Q: What surface of the target does the binder cover?

A: A helix and a neighbouring loop on an ester cyclase from Tateyamaria, where hydrophobic side chains lie among charged ones. The binder is an 80-residue minibinder that meets them with two helices. All structures and outcomes here are model predictions, untested by experiment.

Q: These are the sequences.

Target: MSEPYQRGATRAKKTSEILRAFYTEIWEKAQFDRIDDYFAPASTQSILVADRAVDVSEVREWMLILNRLVRDIKVRFIHAIDSGDWASAFLEVSCTSRTDGKAVVVYQQIMSRQADGVLVESYPQFDMLRFFEQLGQLPADVYPLLMGGNRLT

Starting binder: HSRLSREERREIRQEIQFVIVQIAFRIRVFFRLVRERLEAERSGGDPDDIEQLDRLIRMIFERIIELIIELVRLLRELAQ

Predicted structure:
Amino acid sequence: MSEPYQRGATRAKKTSEILRAFYTEIWEKAQFDRIDDYFAPASTQSILVADRAVDVSEVREWMLILNRLVRDIKVRFIHAIDSGDWASAFLEVSCTSRTDGKAVVVYQQIMSRQADGVLVESYPQFDMLRFFEQLGQLPADVYPLLMGGNRLT
Amino acid sequence: HSRLSREERREIRQEIQFVIVQIAFRIRVFFRLVRERLEAERSGGDPDDIEQLDRLIRMIFERIIELIIELVRLLRELAQ
């Protein structure tokens, strides 16, 4: 284990370490009131369909809604790459559907930049198609249906 | 009178459409949560879960109101 450089001591935190703490404390432990500990007040984050910057209150709202759909969220970091103040991570998100108790497994990618120990830019991509298919809110095999040029009714 | 460029008007219209989608999305969530809240009360559900539902319902409702106010502001801006 390398000795990291820290401000005020000898080590600066890697952006991937900040991301791991965020997913552990917020996604897994549901400490949603602590989201502000991880993001600068004016941070840019696109997290949903609209590709829009959202503030922390919208992230918290989204997490609360998510937790009405699923329970027992676990996040596994498959890969994480740090470069300067940036990190990119590929994540497995597993949980349980509250509707039917079935297992749900989806993947997320996120690219984030830190400054002074907080995230100032984040670009998550959560696999919404596979998520809602597994929740039963989209038809089974929705991906082949759509790739065949069909519209959902 | 129009102090806005053609591009600025297009951007405002796009923002209006986005806000409308955000309102519509949250209205559907609101009704789902209210249904869950009523089902929990009828079935004698966990009081702590009901309290959490009530807080979330209020949060979503307040957000809808904020978005409606923003929609009105954008519509006024487009009309000037």

The first variant makes Q14K and Q22R in the binder's first helix. What happens?

A: Predicted affinity rises. Q22 had no steady contact, but R22 forms a salt bridge with target E58, while position 14 loses its faint touch on target R52. Binder R26 also gains a bridge to E58, and binder R63 a hydrogen bond to target S57. The added charge pairing probably helps, and both changes are kept.

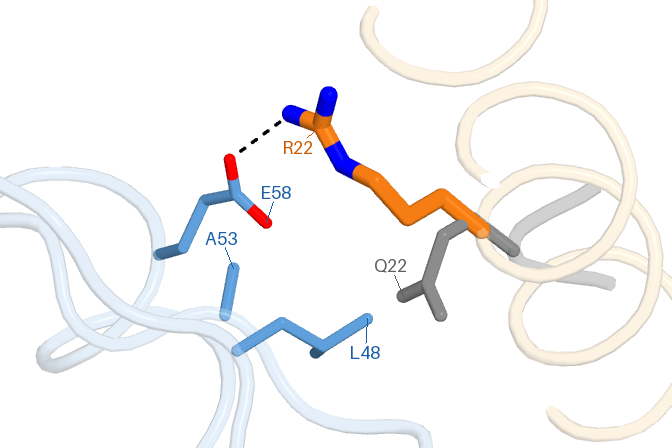
Q22R near target L48, A53 and E58, with the old side chain gray, the new one orange and target residues blue. Each close-up shows one of several predicted models, with close polar atoms joined by dashes; the text follows the consensus of the predictions, so the two can differ.

Q: What about E36R in the first helix, with L53V and R63A in the second?

A: Predicted affinity falls sharply against the best design so far, and no reliable binding pose emerges. E36 paired with target R68, L53 packed against it, and R63 held target S57 and E58. Arginine at 36 may repel R68, while the smaller side chains offer less contact.

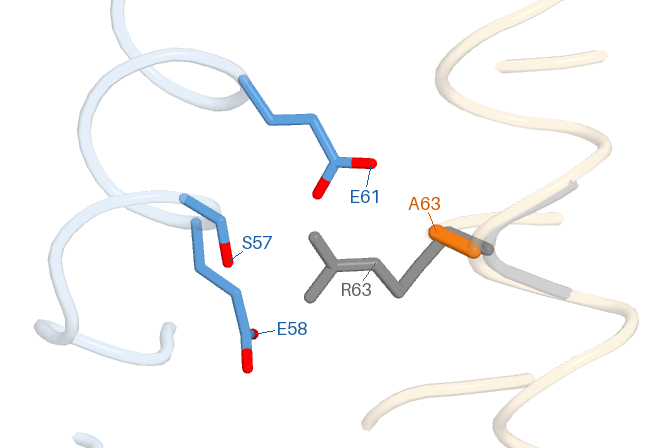
R63A overlaid on the earlier pose, beside target S57, E58 and E61.

Q: And R26D, L53W and M59H?

A: There is a large fall in predicted affinity, with the placement uncertain. R26 bridged target E58 and E61, which aspartate would likely repel. The packing of L53 on target R68, and of M59 on target E61 and L64, is also at stake.

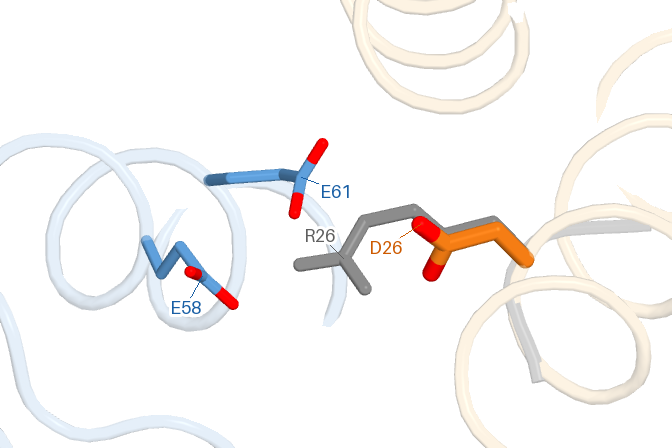
R26D overlaid on the earlier pose, beside target E58 and E61.

Q: How do V21H and V29Y, both in the first helix, fare?

A: Predicted affinity falls steeply, and the binder finds no dependable position. V21 had no steady contact, but V29 lay against target I65, where tyrosine may be too bulky.

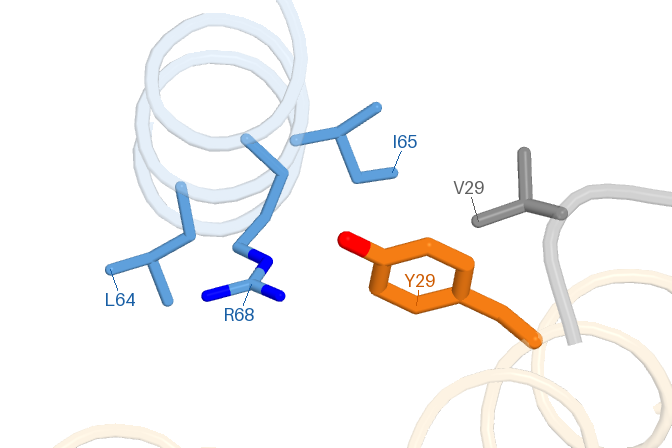
V29Y near target L64, I65 and R68.

Q: What do F18Y, D49E and L53D do?

A: They bring a large fall in predicted affinity. F18 only grazed target L48, whereas Y18 packs against target V49 and R52. Lengthening D49 loses its salt bridge to target R68, and D53 forms one in place of leucine's packing. The new contacts apparently cannot repay the losses.

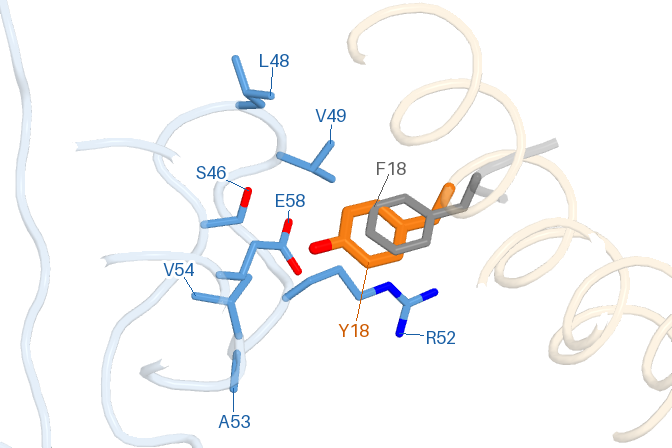
F18Y among target S46, L48, V49, R52 and V54.

Q: What follows from R22P, R26K and L53F?

A: Predicted affinity falls a long way, leaving no trustworthy pose. Both arginines bridged target E58, and L53 rested on target R68. Lysine keeps the charge, but proline removes one and may distort the first helix.

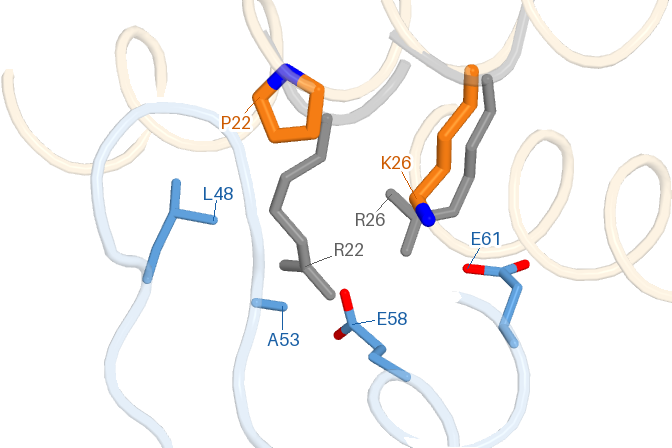
R26K and R22P overlaid on the earlier pose, near target E58 and E61.

Q: And V21N with L53D?

A: Predicted affinity falls heavily, with no clear docking. V21 made no steady contact, while L53 covered target R68. Aspartate could pair with that arginine, but leucine may better suit its hydrocarbon stem.

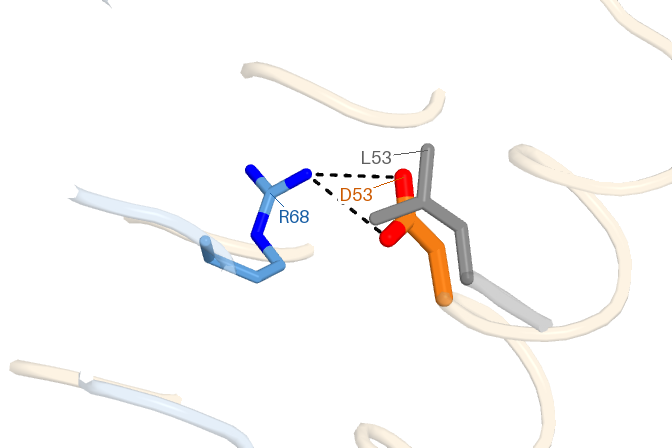
L53D beside target R68.

Q: What happens with F25H, R32K and D49P?

A: The fall in predicted affinity is large, and the pose unresolved. F25 packed against target I65, R32 brushed target R68 and L69, and D49 paired with R68. Histidine is a more polar partner for I65, and proline cannot form a salt bridge, so either could contribute.

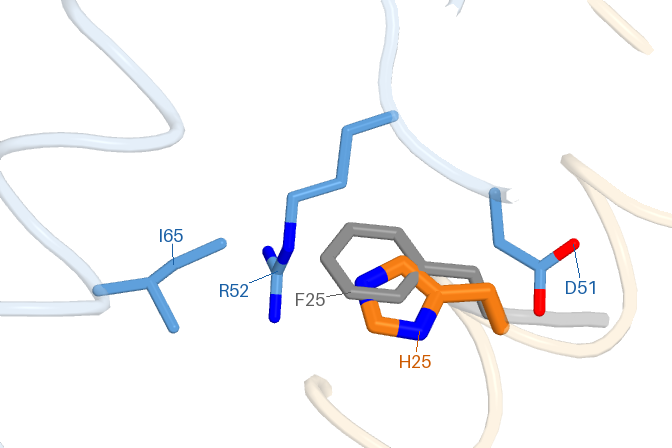
F25H overlaid on the earlier pose, near target D51, R52 and I65.

Q: What about L53I and M59K?

A: Predicted affinity falls sharply. I53 still packs against target R68, but K59 only grazes target E61, where methionine covered both E61 and L64. Lost packing may be responsible, though isoleucine's different shape could matter too.

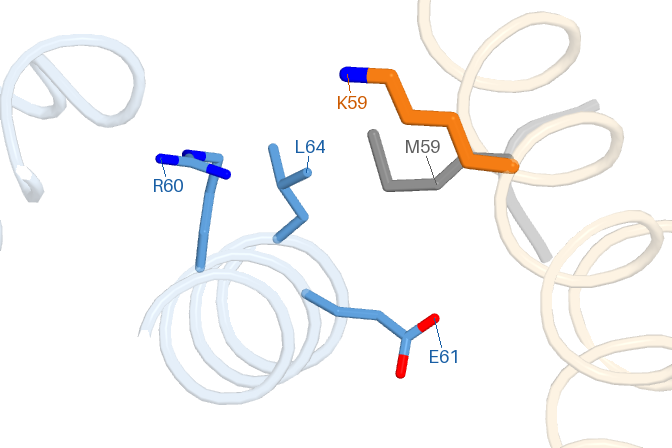
M59K near target R60, E61 and L64.

Q: And L33I with E36D, in the first helix?

A: Together they make predicted affinity fall steeply. Position 33 keeps its packing on target R68, but position 36 loses its salt bridge there. Aspartate, one carbon shorter, seems unable to reach.

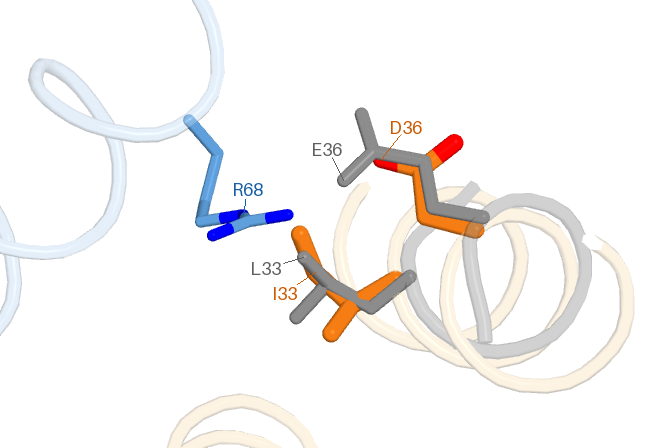
L33I and E36D beside target R68.

Q: How do V21H and D49V fare?

A: Predicted affinity falls far. Position 21 has no steady contact before or after. Valine merely brushes target R68, where D49 formed a salt bridge, and binder R63 loses its hydrogen bond to target S57. The missing acid is a plausible cause.

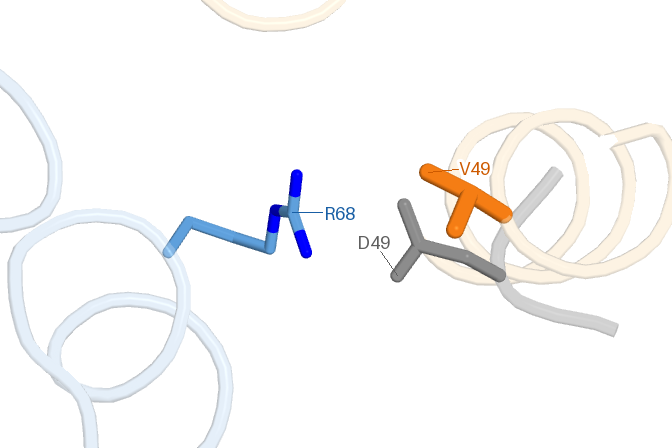
D49V beside target R68.

Q: What do R26Y and R63L do?

A: Predicted affinity falls greatly, and no settled pose appears. R26 paired with target E58 and E61, and R63 with target E58 and S57. Removing both positive charges from this acidic patch may be too much.

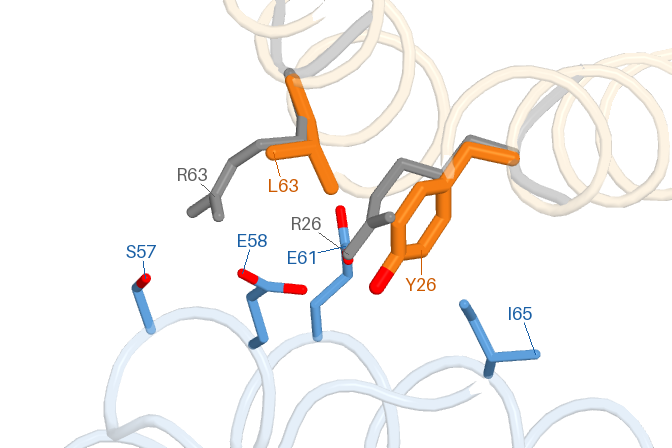
R26Y and R63L overlaid on the earlier pose, near target S57, E58, E61 and I65.

Q: And M59H with R63V?

A: Predicted affinity holds about level. H59 packs against and hydrogen-bonds to target E61, but loses methionine's contact with target L64. V63 gives up arginine's bonds to target S57 and E58 and just grazes E61. Binder R32 gains a hydrogen bond to the backbone of target R68, while binder I60 leaves target I65. Gains and losses seem to cancel, and neither change is kept.

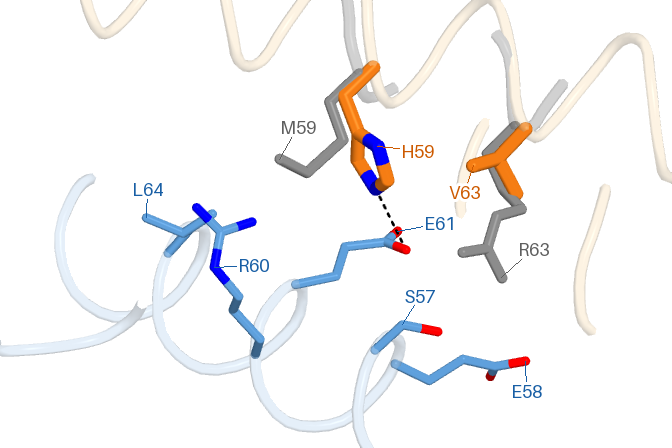
M59H and R63V near target S57, E58, E61 and L64.

Q: What about R26M and M59Y?

A: A large fall in predicted affinity follows, with the binder's position in doubt. Methionine cannot reproduce R26's bridges to target E58 and E61, and tyrosine may crowd the spot where M59 met target E61 and L64.

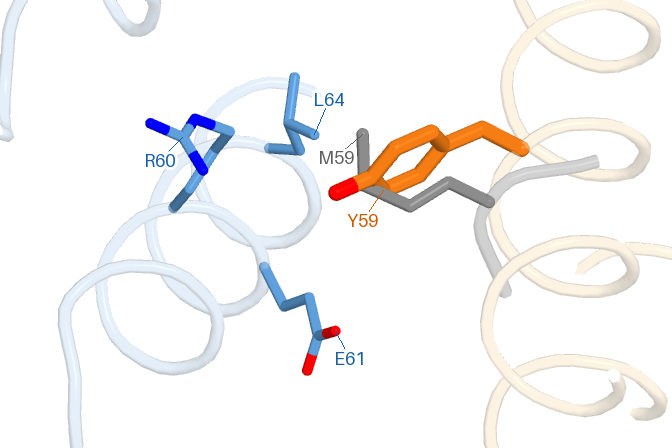
M59Y near target R60, E61 and L64.

Q: What happens with E15D in the first helix and L75R in the second?

A: Predicted affinity rises. E15 has no steady contact in the best design so far, but D15 bridges target R52. Binder E11 also pairs with R52, binder K14 packs against it, and binder F18 meets target V54. Position 75 has no steady contact either way, so a better grip on the loop is the likelier explanation. Both changes carry forward.

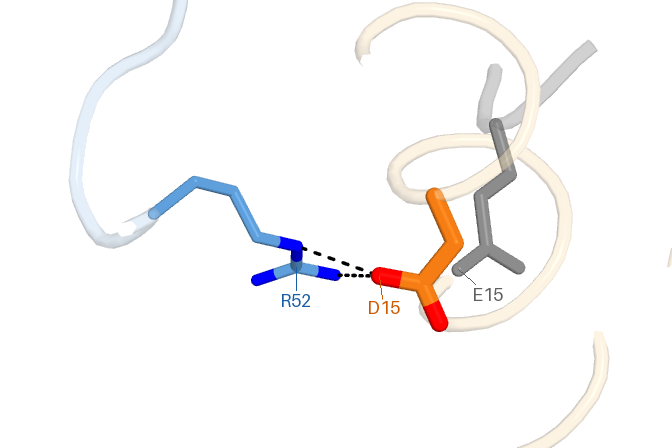
E15D beside target R52.

Q: And V21A with M59A?

A: Predicted affinity falls. V21 now packs against target L48, a contact alanine loses. A59 only skims target E61, where methionine covered E61 and L64, and binder R63 stops packing on E61. The small side chains probably leave gaps.

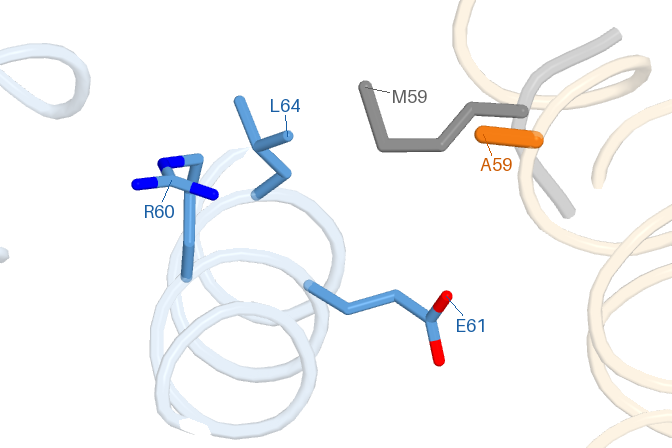
M59A near target R60, E61 and L64.

Q: What do V21W and R26F in the first helix do, with R76A in the second?

A: With these, predicted affinity rises. W21 keeps the contact with target L48, using a larger hydrophobic surface. F26 trades salt bridges to target E58 and E61 for packing against E58 and I65, perhaps affordable because binder R22 and R63 still pair with those acids. Position 76 has no steady contact before or after. All three are kept, though their separate effects are unknown.

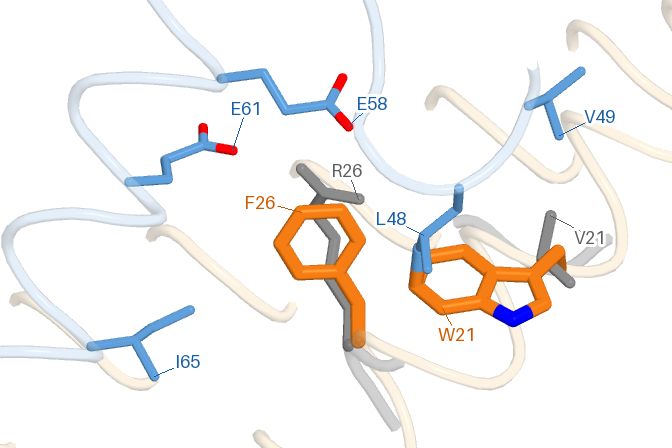
R26F and V21W near target L48, V49, E58, E61 and I65.

Q: How about I12L in the first helix, with L56F and E62N in the second?

A: Predicted affinity falls sharply, without a credible pose. Neither I12 nor E62 steadily touched the target. L56 fitted against target L64 and R68, where a rigid ring may be too large.

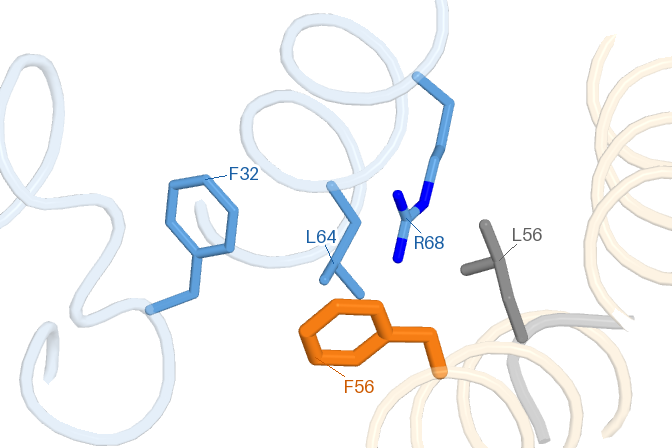
L56F near target F32, L64 and R68.

Q: And L53T with R63E?

A: The result is a steep fall in predicted affinity and an undetermined pose. Threonine offers target R68 less hydrophobic surface than L53 did. R63 bonded to target S57 and E61, and glutamate would likely repel the latter.

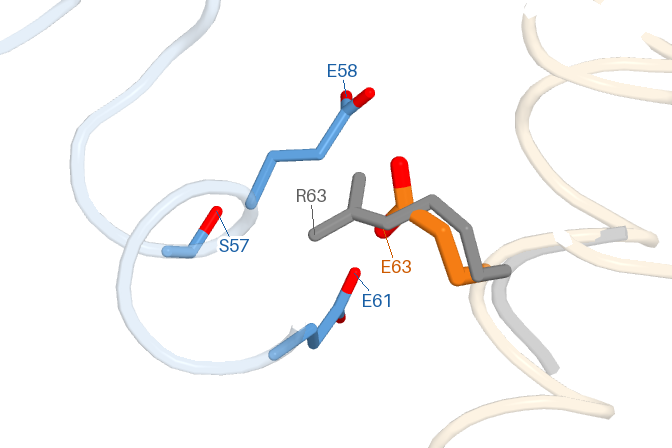
R63E overlaid on the earlier pose, beside target S57, E58 and E61.

Q: Which design is best overall?

A: The one carrying Q14K, E15D, V21W, Q22R, R26F, L75R and R76A. Its predicted affinity is far above the start's, and its interface is modelled with confidence.

Final binder: HSRLSREERREIRKDIQFVIWRIAFFIRVFFRLVRERLEAERSGGDPDDIEQLDRLIRMIFERIIELIIELVRLRAELAQ

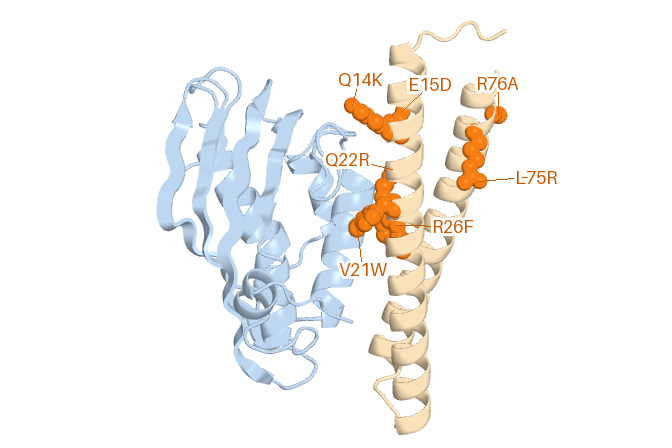
The whole final complex, with the target pale blue, the binder pale orange and side chains that differ from the start as orange spheres.

Q: What does this target want from a binder?

A: The predictions favor hydrophobic packing flanked by matched charges. On the target's loop, R52 takes acids at binder positions 11 and 15, with binder K14 and F18 packed against it, while target L48 accepts tryptophan at 21. On the target's helix, I65 is covered by binder F25, F26, V29 and I60, and L64 by binder L56 and M59. Target E58 and E61 pair with arginines at 22 and 63, although the variant with H59 and V63 holds level. Target R68 is enclosed by binder leucines 33, 53 and 56 and the acids E36 and D49.

The predictions disfavor acids at binder positions 26 and 63, prolines at 22 and 49, large rings at 29 and 56, and shrinking 21 and 59 together. Every variant altering E36, D49 or L53 falls far in predicted affinity, even with similar side chains. Since changes always come in groups, these preferences remain inferences.